Substitutions in an antibody Fv against a Lactobacillaceae helix-turn-helix protein

The starting design was an antibody Fv set against the helices of its target, a helix-turn-helix domain-containing protein from Lactobacillaceae. All structures and binding effects here are model predictions, and experiments might show otherwise.

Target: MDDAEKYLRTRSQQDPEFASDYKQAKLNQQLGYAVWQLRNDMGLSVKDFAVKIGQTEQEVSAMEDGSKELTVKELAQIAEKTQRKINFQFS

Starting design: VH: QVHLEESGGGLVKPGGSLRLSCVASGFFFILFGMSWIRQAPGKGLEWLSYINADGSVISNADSMKGRFTISRDNARSSLYLQVHSLRVEDTAVYYCARDGFPGLDHPTILKHWGQGTLVTVSS VL: QSALTQPPSASGTPGQRVTISCSGSSSNIGGNGVHWYQQLPGTAPKLLIYSNNDRRSGVPDRFSGSRSGTSASLAISGLRSEDEADYYCAAYDSSGDTYVFGTGTKVTVL

In silico complex, binder last:
Amino acid sequence: MDDAEKYLRTRSQQDPEFASDYKQAKLNQQLGYAVWQLRNDMGLSVKDFAVKIGQTEQEVSAMEDGSKELTVKELAQIAEKTQRKINFQFS
Amino acid sequence: QVHLEESGGGLVKPGGSLRLSCVASGFFFILFGMSWIRQAPGKGLEWLSYINADGSVISNADSMKGRFTISRDNARSSLYLQVHSLRVEDTAVYYCARDGFPGLDHPTILKHWGQGTLVTVSS
Amino acid sequence: QSALTQPPSASGTPGQRVTISCSGSSSNIGGNGVHWYQQLPGTAPKLLIYSNNDRRSGVPDRFSGSRSGTSASLAISGLRSEDEADYYCAAYDSSGDTYVFGTGTKVTVL
């Protein structure tokens, strides 16, 4: 177990609210990176991608930087509008 | 708000050592890789080193050549640069910066910067 | 590590368009794209453009970026006095596993 994993375990045991907030922040950041990768793979600007998925530029930027909690409905809408699949796994 | 604050700069004689610190707040520090960058007076930006989120991957510019060591302490939300065998040409403002994307093993975008700490190497 | 090449200076009058070139290689700009940083006098750099042409939130649309092959360009249209700053391109370089800044361009508003 590396030092980062040890810190997370210790801190999470001490404060359950930290554990929940950390997991949510990590997921938001991971989904934001995935949205950015999708847009970059399509060669689209933030403006053109926002139009394609029916969102504002501000909303797209918030998704990509991880400041927005994406809902399952929003993820499904992105996948539909970009003709992509979503794969979920619990591990 | 993401905030980065460097400290530990100052006047040091050639051959001396310093430990630079960067304290992070407003985000989960352990999610992001971090870089050090320096800028000599009147000169351009020089990237020095990157450490990934869990500290397992470190990348260094050739100019560091084992004289500088990057590290992090997640309990203190702090990034460090240990600088050894300082030379006059190491005189610069030293910046820390957070990467724009989590969990990467190399720098991509230096999205958030501190305001810098000045290191002056003079006899 | 090799710096990316930029002109040392560029200038224009208010309202004009200024462009800044950035030249690299296949291991940096060509393979990994380019980012642009603005440094106002006496301040830390800040991210301006990332991934070739994406503006950071809050950056006006008169700033635009492009990449072609191993070269990149930053354009400032409708030049204003507050745009007087140093501008740096940068990229990840996969051959050395390093991050490389350009040599920097001072933009002067006349």
């Amino acid at each position: 177990m590396d030092d980062a994993e040890k810190y997370l375990r210790t801190r999470s045991q001490q404060d359950p609210e930290f554990a929940s907030d950390y997991k949510q922040a990590k997921l938001n950041q991971q989904l934001g990176y995935a949205v950015w990768q999708l847009r970059n793979d399509m060669g689209l600007s933030v403006k053109d991608f926002a139009v394609k998925i029916g969102q504002t530029e501000q909303e797209v930027s918030a998704m990509e930087d991880g400041s927005k909690e994406l809902t399952v409905k929003e993820l499904a809408q992105i996948a539909e509008k970009t003709q992509r699949k979503i794969n979920f796994q619990f591990s | 708000q993401v905030h980065l604050e460097e400290s530990g700069g100052g006047l040091v004689k050639p051959g001396g050592s310093l430990r630079l610190s960067c304290v992070a707040s407003g985000f989960f520090f352990i999610l992001f890789g971090m870089s050090w960058i320096r800028q000599a007076p009147g000169k351009g930006l020089e990237w020095l080193s990157y450490i990934n989120a869990d500290g397992s991957v470190i990348s260094n510019a050739d100019s560091m050549k084992g004289r500088f060591t990057i590290s992090r302490d997640n309990a203190r939300s702090s990034l460090y640069l240990q600088v050894h065998s300082l030379r006059v040409e190491d005189t610069a403002v030293y910046y820390c910066a957070r990467d724009g994307f989590p969990g990467l093993d190399h720098p991509t975008i230096l999205k958030h910067w501190g305001q810098g700490t000045l290191v002056t190497v003079s006899s | 590590q090799s710096a990316l090449t930029q002109p040392p200076s560029a200038s224009g009058t208010p309202g004009q368009r200024v462009t800044i070139s950035c030249s690299g290689s296949s291991s940096n700009i060509g393979g990994n794209g380019v980012h642009w940083y603005q440094q106002l006098p006496g301040t830390a750099p800040k991210l301006l453009i990332y991934s070739n042409n994406d503006r950071r939130s809050g950056v006006p649309d008169r700033f635009s970026g492009s990449r072609s092959g191993t070269s990149a360009s930053l354009a400032i249209s409708g030049l204003r006095s507050e745009d007087e700053a140093d501008y740096y391109c940068a990229a990840y370089d996969s051959s050395g596993d390093t991050y490389v800044f350009g040599t920097g361009t001072k933009v002067t508003v006349l």

Binder residues are marked VH or VL and numbered sequentially along each chain; unmarked residues are the target's. In CDR-H1, VH Phe28, VH Ile30 and VH Leu31 gathered around Tyr22, while framework residues VH Asn74 and VH Ala75 lay against Tyr7. CDR-H3 covered Gln29, Tyr33 and Trp36. In CDR-L2, VL Ser51 hydrogen-bonded to Trp36 and VL Asp54 formed a salt bridge with Arg39.

1. Relative to the starting design, VH Gly103Pro + VL Asn53Phe made a far better predicted binder and became the running best. Neither original residue had held a contact. The proline rested on Gln29 and Tyr33, and the phenylalanine on Ser45. Gln29 also gained a backbone hydrogen bond from VH Leu31 while losing VH Phe32. Added packing and a stiffer CDR-H3 may both have helped, but neither substitution was tested alone.

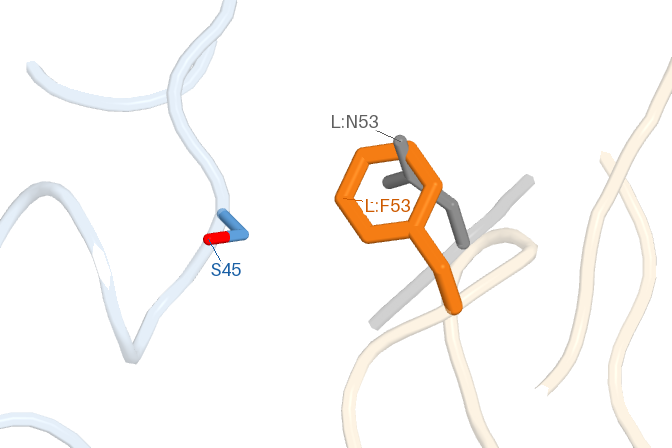
VL Asn53Phe beside Ser45, with the old side chain gray, the new one orange and the target residue blue. Only one of the repeated predictions is pictured each time, with dashes for its possible hydrogen bonds; a bond that most other predictions lack is treated as absent in the text.

2. For VH Asp105Asn, the predicted binding outlook was neutral, and the variant was not kept. Neither side chain engaged the target from this CDR-H3 position, so the charge apparently mattered little.

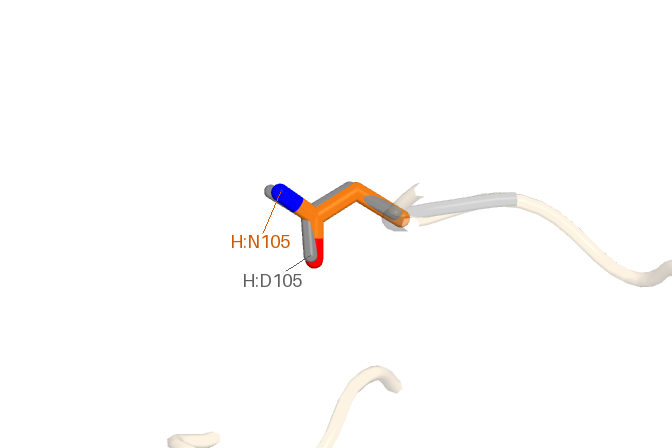
VH Asp105Asn, with no target residue near enough to draw.

3. The computed binding verdict on VL Ser51Leu + VL Phe53Gln was steady, so the running best stood. Leucine packed against Trp36, which the serine by then only grazed, and glutamine kept the Ser45 contact. Both substitutions could have been neutral, or a gain could have offset a loss.

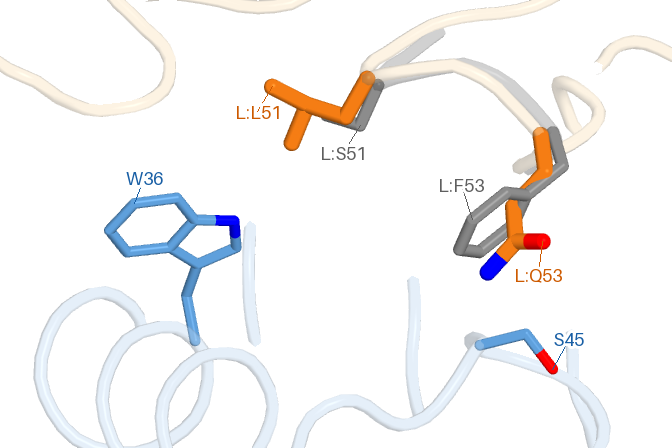
VL Ser51Leu + VL Phe53Gln with Trp36 and Ser45.

4. Against the running best, VH Phe32Asn + VH Pro103Phe gave a poorer predicted binder and was dropped. The asparagine lost a faint contact with Gln29, while the new phenylalanine lay on Gln29 and Gln30, abandoning proline's contact with Tyr33. CDR-L2 gained contacts with Trp36 but lost Ser45 and a hydrogen bond to the Val46 backbone. Losing proline's rigidity is a possible cause, although either substitution could be responsible.

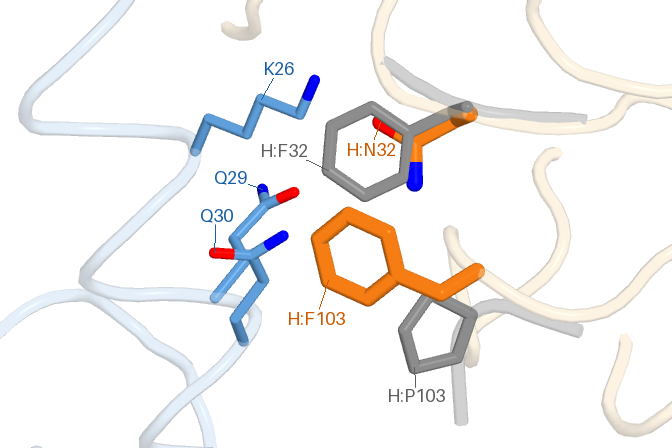
VH Phe32Asn + VH Pro103Phe near Lys26, Gln29 and Gln30, with the old binder laid onto the new pose.

5. With VH Asp54Ile + VH Phe101Arg, the modelled outlook was neutral, and neither was retained. In CDR-H2, isoleucine replaced a like-charge approach to Asp2 with packing on Ala4. In CDR-H3, arginine lay against Tyr33 and Trp36, whereas phenylalanine had met Trp36, Glu64 and Asp65. Arginine often pairs well with aromatic rings, but no net benefit appeared.

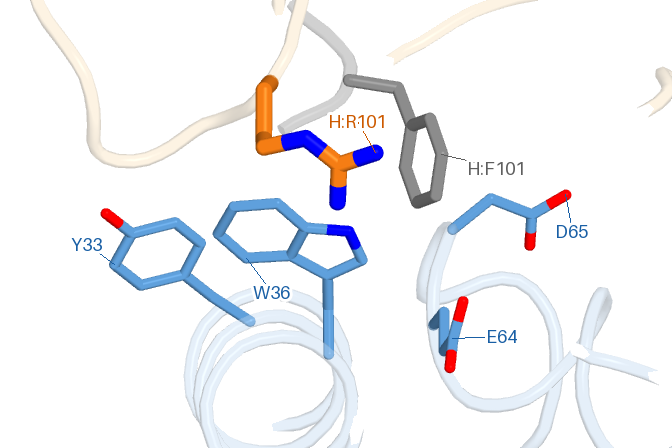
VH Phe101Arg with Tyr33, Trp36, Glu64 and Asp65.

6. Predicted binding improved with VL Ser51Tyr, which joined the running best. Tyrosine packed against Trp36 where serine had hardly reached it. The broad aromatic side chain probably covered the indole better than a small hydroxyl group could.

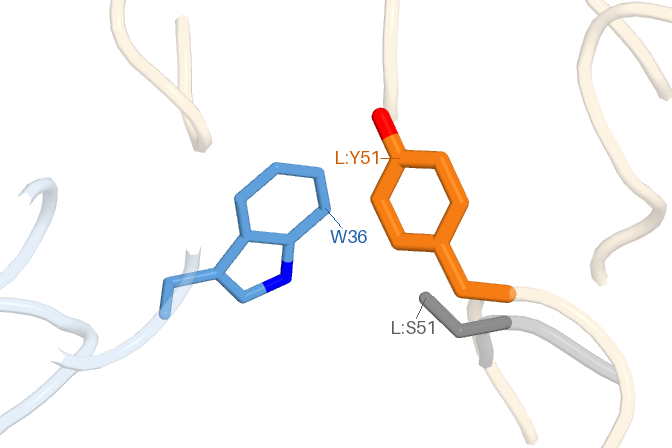
VL Ser51Tyr beside Trp36.

7. VH Lys111Glu made a poorer predicted binder than the running best, so the lysine stayed. Its salt bridge from CDR-H3 to Asp65 gave way to two neighboring negative charges, the likely source of the penalty. VH Asn74 also lost its contact with Tyr7.

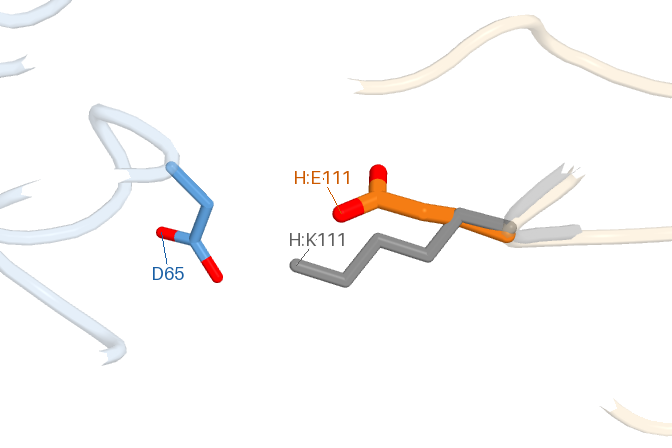
VH Lys111Glu beside Asp65.

8. The computed outlook for VH Leu31Phe was strongly negative, and it was discarded. Leucine had packed against Tyr22, Ala25 and Lys26 and made a backbone hydrogen bond to Gln29. Phenylalanine touched all of these but lacked the bond, and contacts elsewhere with Ala4, Tyr7 and Asp65 were lost. The larger ring may have nudged the Fv out of a close fit.

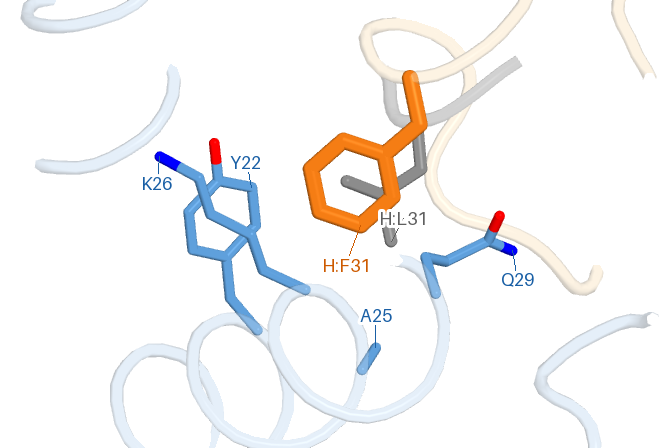
VH Leu31Phe among Tyr22, Ala25, Lys26 and Gln29.

9. The verdict on VH Asp54Gln was steady predicted binding, leaving the running best unchanged. Glutamine removed the negative charge near Asp2 but only brushed Asp2 and Ala4. Like the earlier isoleucine variant, this suggested that the repulsion cost little.

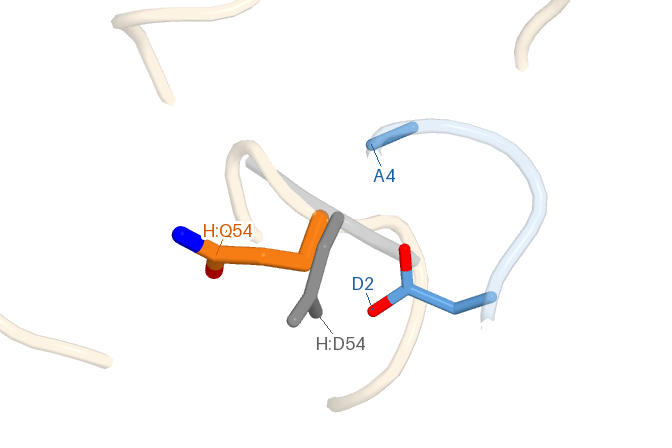
VH Asp54Gln with Asp2 and Ala4.

10. Relative to the running best, VH Phe101Met gave a better predicted binder and was carried forward. Methionine kept Trp36 and exchanged Glu64 and Asp65 for Tyr33. A flexible, uncharged chain may suit those aromatic rings; arginine had reached the same pair without a gain, though alongside another substitution. Elsewhere, VH Asn74 gained packing and a backbone hydrogen bond with Asp3, bringing VH Asp73 near that like charge. VH Pro102 lost Tyr33 and Trp36, and VH Phe28 lost Asp21.

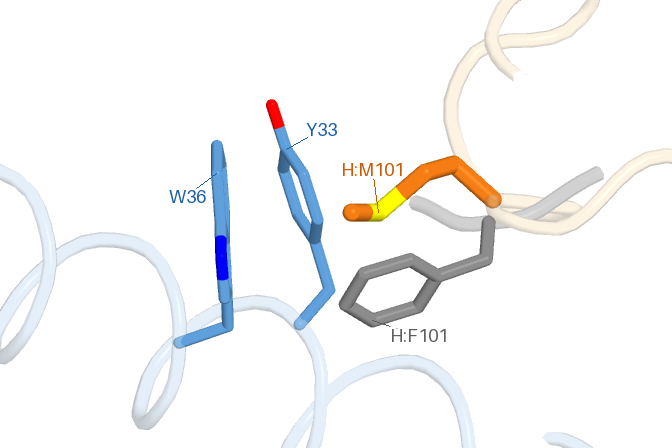
VH Phe101Met with Tyr33 and Trp36, the old binder superimposed on the new pose.

11. For VL Phe53Gly, the predicted outlook was negative, and phenylalanine was kept. Its ring had by then settled against Gly43 in a target loop, whereas glycine made no lasting contact. VH Pro103 also lost Gln30. Lost packing or a looser CDR-L2 could explain the result.

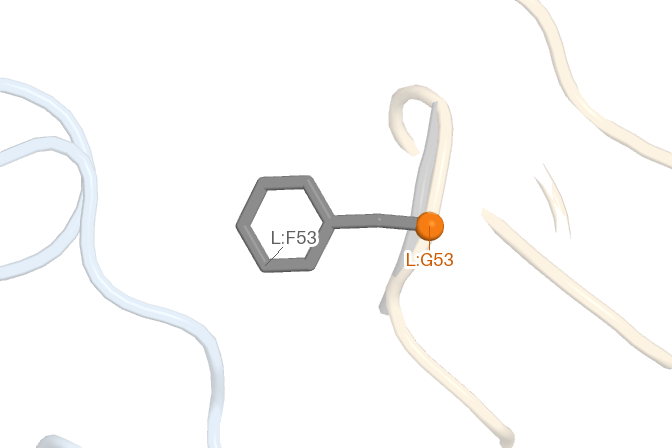
VL Phe53Gly, with the old binder laid onto the new pose and no target residue close enough to draw.

12. Modelled binding worsened sharply with VH Leu104Glu + VL Tyr50Asn, and the pair was rejected. Glutamate only skimmed Tyr33, where leucine had packed, and the framework asparagine lost tyrosine's faint contacts with Trp36 and Arg39. VH Asn74 lost its hydrogen bonds to Asp3 too. A carboxylate probably suited the aromatic surface poorly, but this variant could not separate the two effects.

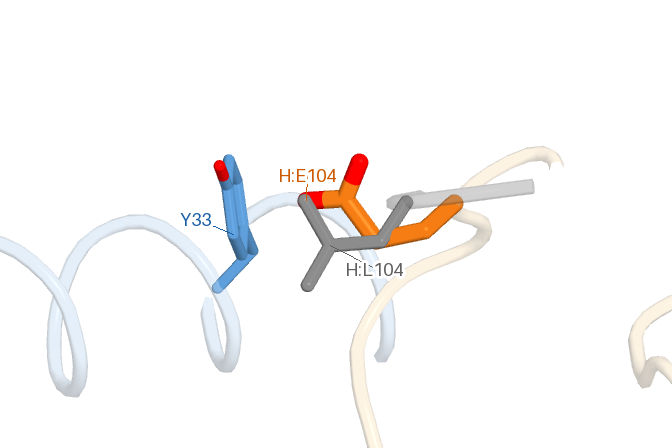
VH Leu104Glu beside Tyr33, with the old binder overlaid on the new pose.

13. VH Ile30Met made a poorer predicted binder than the running best and was set aside. Isoleucine had contacted Ala4, Tyr7, Leu8 and Tyr22; methionine kept only the tyrosines, and the VH Asn74 hydrogen bonds to Asp3 disappeared. This patch seemed to need isoleucine's branched shape as well as its hydrophobicity.

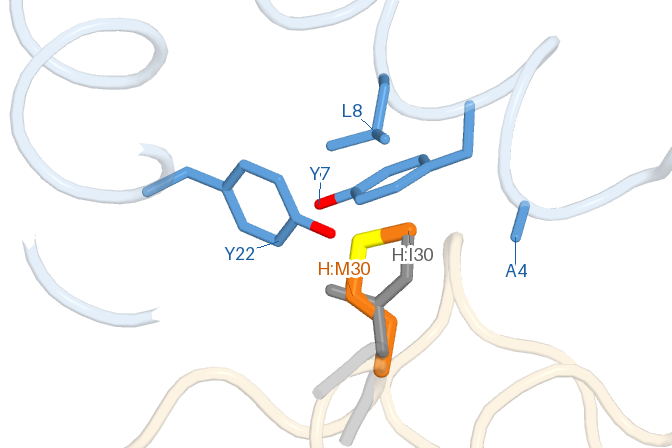
VH Ile30Met among Ala4, Tyr7, Leu8 and Tyr22.

14. The computed outlook for VH Leu104Trp + VL Tyr50Asn was strongly negative, so neither was kept. Tryptophan still packed against Tyr33 and asparagine still grazed Trp36, so local contacts explained little. However, VH Leu31 lost its hydrogen bond to Gln29, and VH Met101 exchanged Trp36 for Gln29, suggesting a wider disturbance from either substitution.

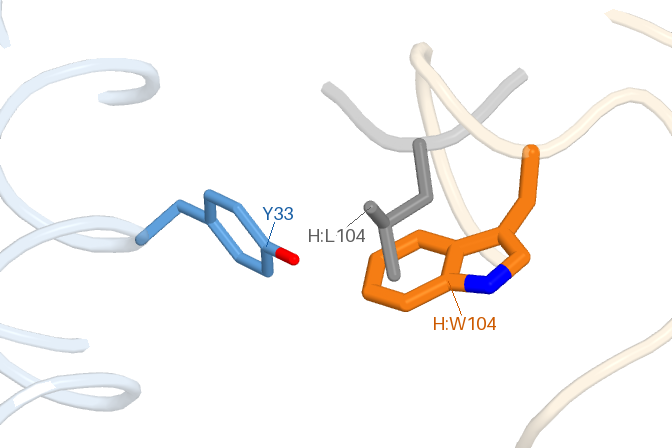
VH Leu104Trp beside Tyr33.

15. The verdict on VH Pro102Ile was much weaker predicted binding, and proline stayed. Isoleucine kept Gln29 and added Tyr33, and VH Lys111 regained a salt bridge to Asp65 that had lapsed. Packing contacts with Asp3, Tyr7 and Gln30 were lost elsewhere. That exchange did not clearly explain so large a drop; proline may have been holding CDR-H3 in shape.

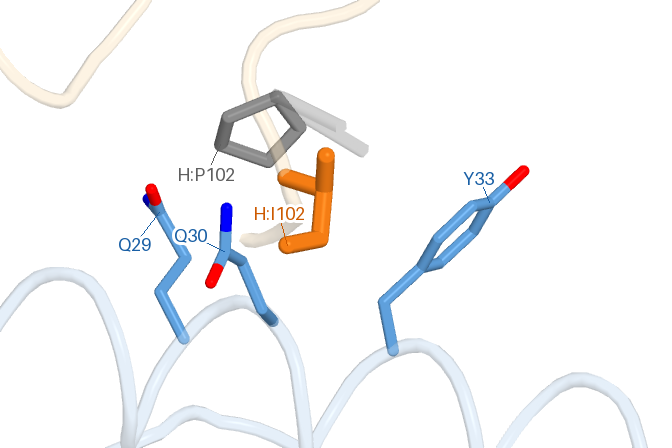
VH Pro102Ile with Gln29, Gln30 and Tyr33.

16. Compared with the running best, VH Leu104Asn gave a far poorer predicted binder and was dropped. Asparagine lost leucine's contact with Tyr33, and the hydrogen bonds to Asp3 went again, although VH Pro102 picked up Tyr33. This lone substitution showed that the leucine itself mattered, probably as a nonpolar cover for the ring.

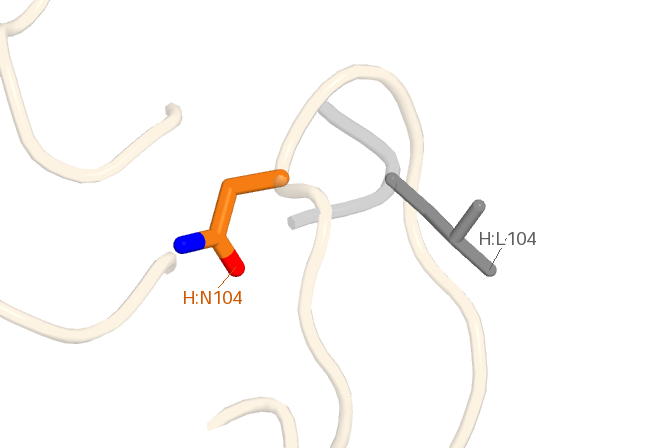
VH Leu104Asn, with the old binder laid onto the new pose and no target residue within drawing range.

17. For VH Leu104Lys + VL Tyr50Trp, the predicted outlook was strongly negative, and the running best stood. Tryptophan packed against Trp36, which tyrosine had only brushed, but lysine scarcely reached Tyr33 and the Asp3 hydrogen bonds were lost. Removing the leucine was the likelier cause, given the previous variant, though the tryptophan's own effect remained unknown.

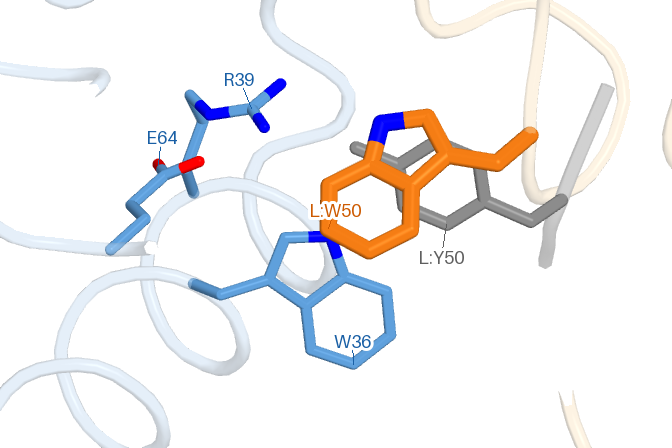
VL Tyr50Trp with Trp36, Arg39 and Glu64.

The overall best design carried VH Phe101Met + VH Gly103Pro + VL Ser51Tyr + VL Asn53Phe. It was predicted to bind far better than the start, with a confidently modelled interface.

Final design: VH: QVHLEESGGGLVKPGGSLRLSCVASGFFFILFGMSWIRQAPGKGLEWLSYINADGSVISNADSMKGRFTISRDNARSSLYLQVHSLRVEDTAVYYCARDGMPPLDHPTILKHWGQGTLVTVSS VL: QSALTQPPSASGTPGQRVTISCSGSSSNIGGNGVHWYQQLPGTAPKLLIYYNFDRRSGVPDRFSGSRSGTSASLAISGLRSEDEADYYCAAYDSSGDTYVFGTGTKVTVL

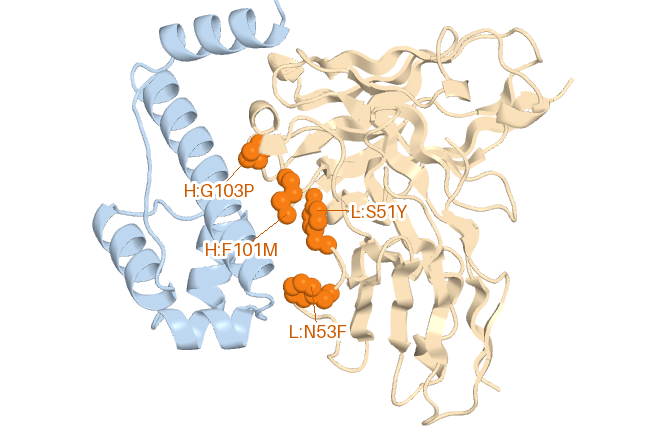
The whole final complex, with the target pale blue, the binder pale orange and side chains that differ from the start as orange spheres.

The predictions favor closely fitted, mostly nonpolar side chains on this target's helices. Around Tyr7 and Tyr22, that means branched VH Ile30 and moderately sized VH Leu31, with its backbone hydrogen bond to Gln29. Along Gln29, Tyr33 and Trp36, they favor flexible VH Met101, prolines at VH 102 and 103, and especially VH Leu104. Aromatic VL Tyr51 and VL Phe53 extend the packing to Trp36 and Gly43, beside the salt bridge from VL Asp54 to Arg39. Removing the charge at VH 54 or 105 appears to offer little. The predictions argue against extra bulk at VH 31, methionine at VH 30, replacing VH Pro102, a polar or charged residue at VH 104, an acid at VH 111 and glycine at VL 53.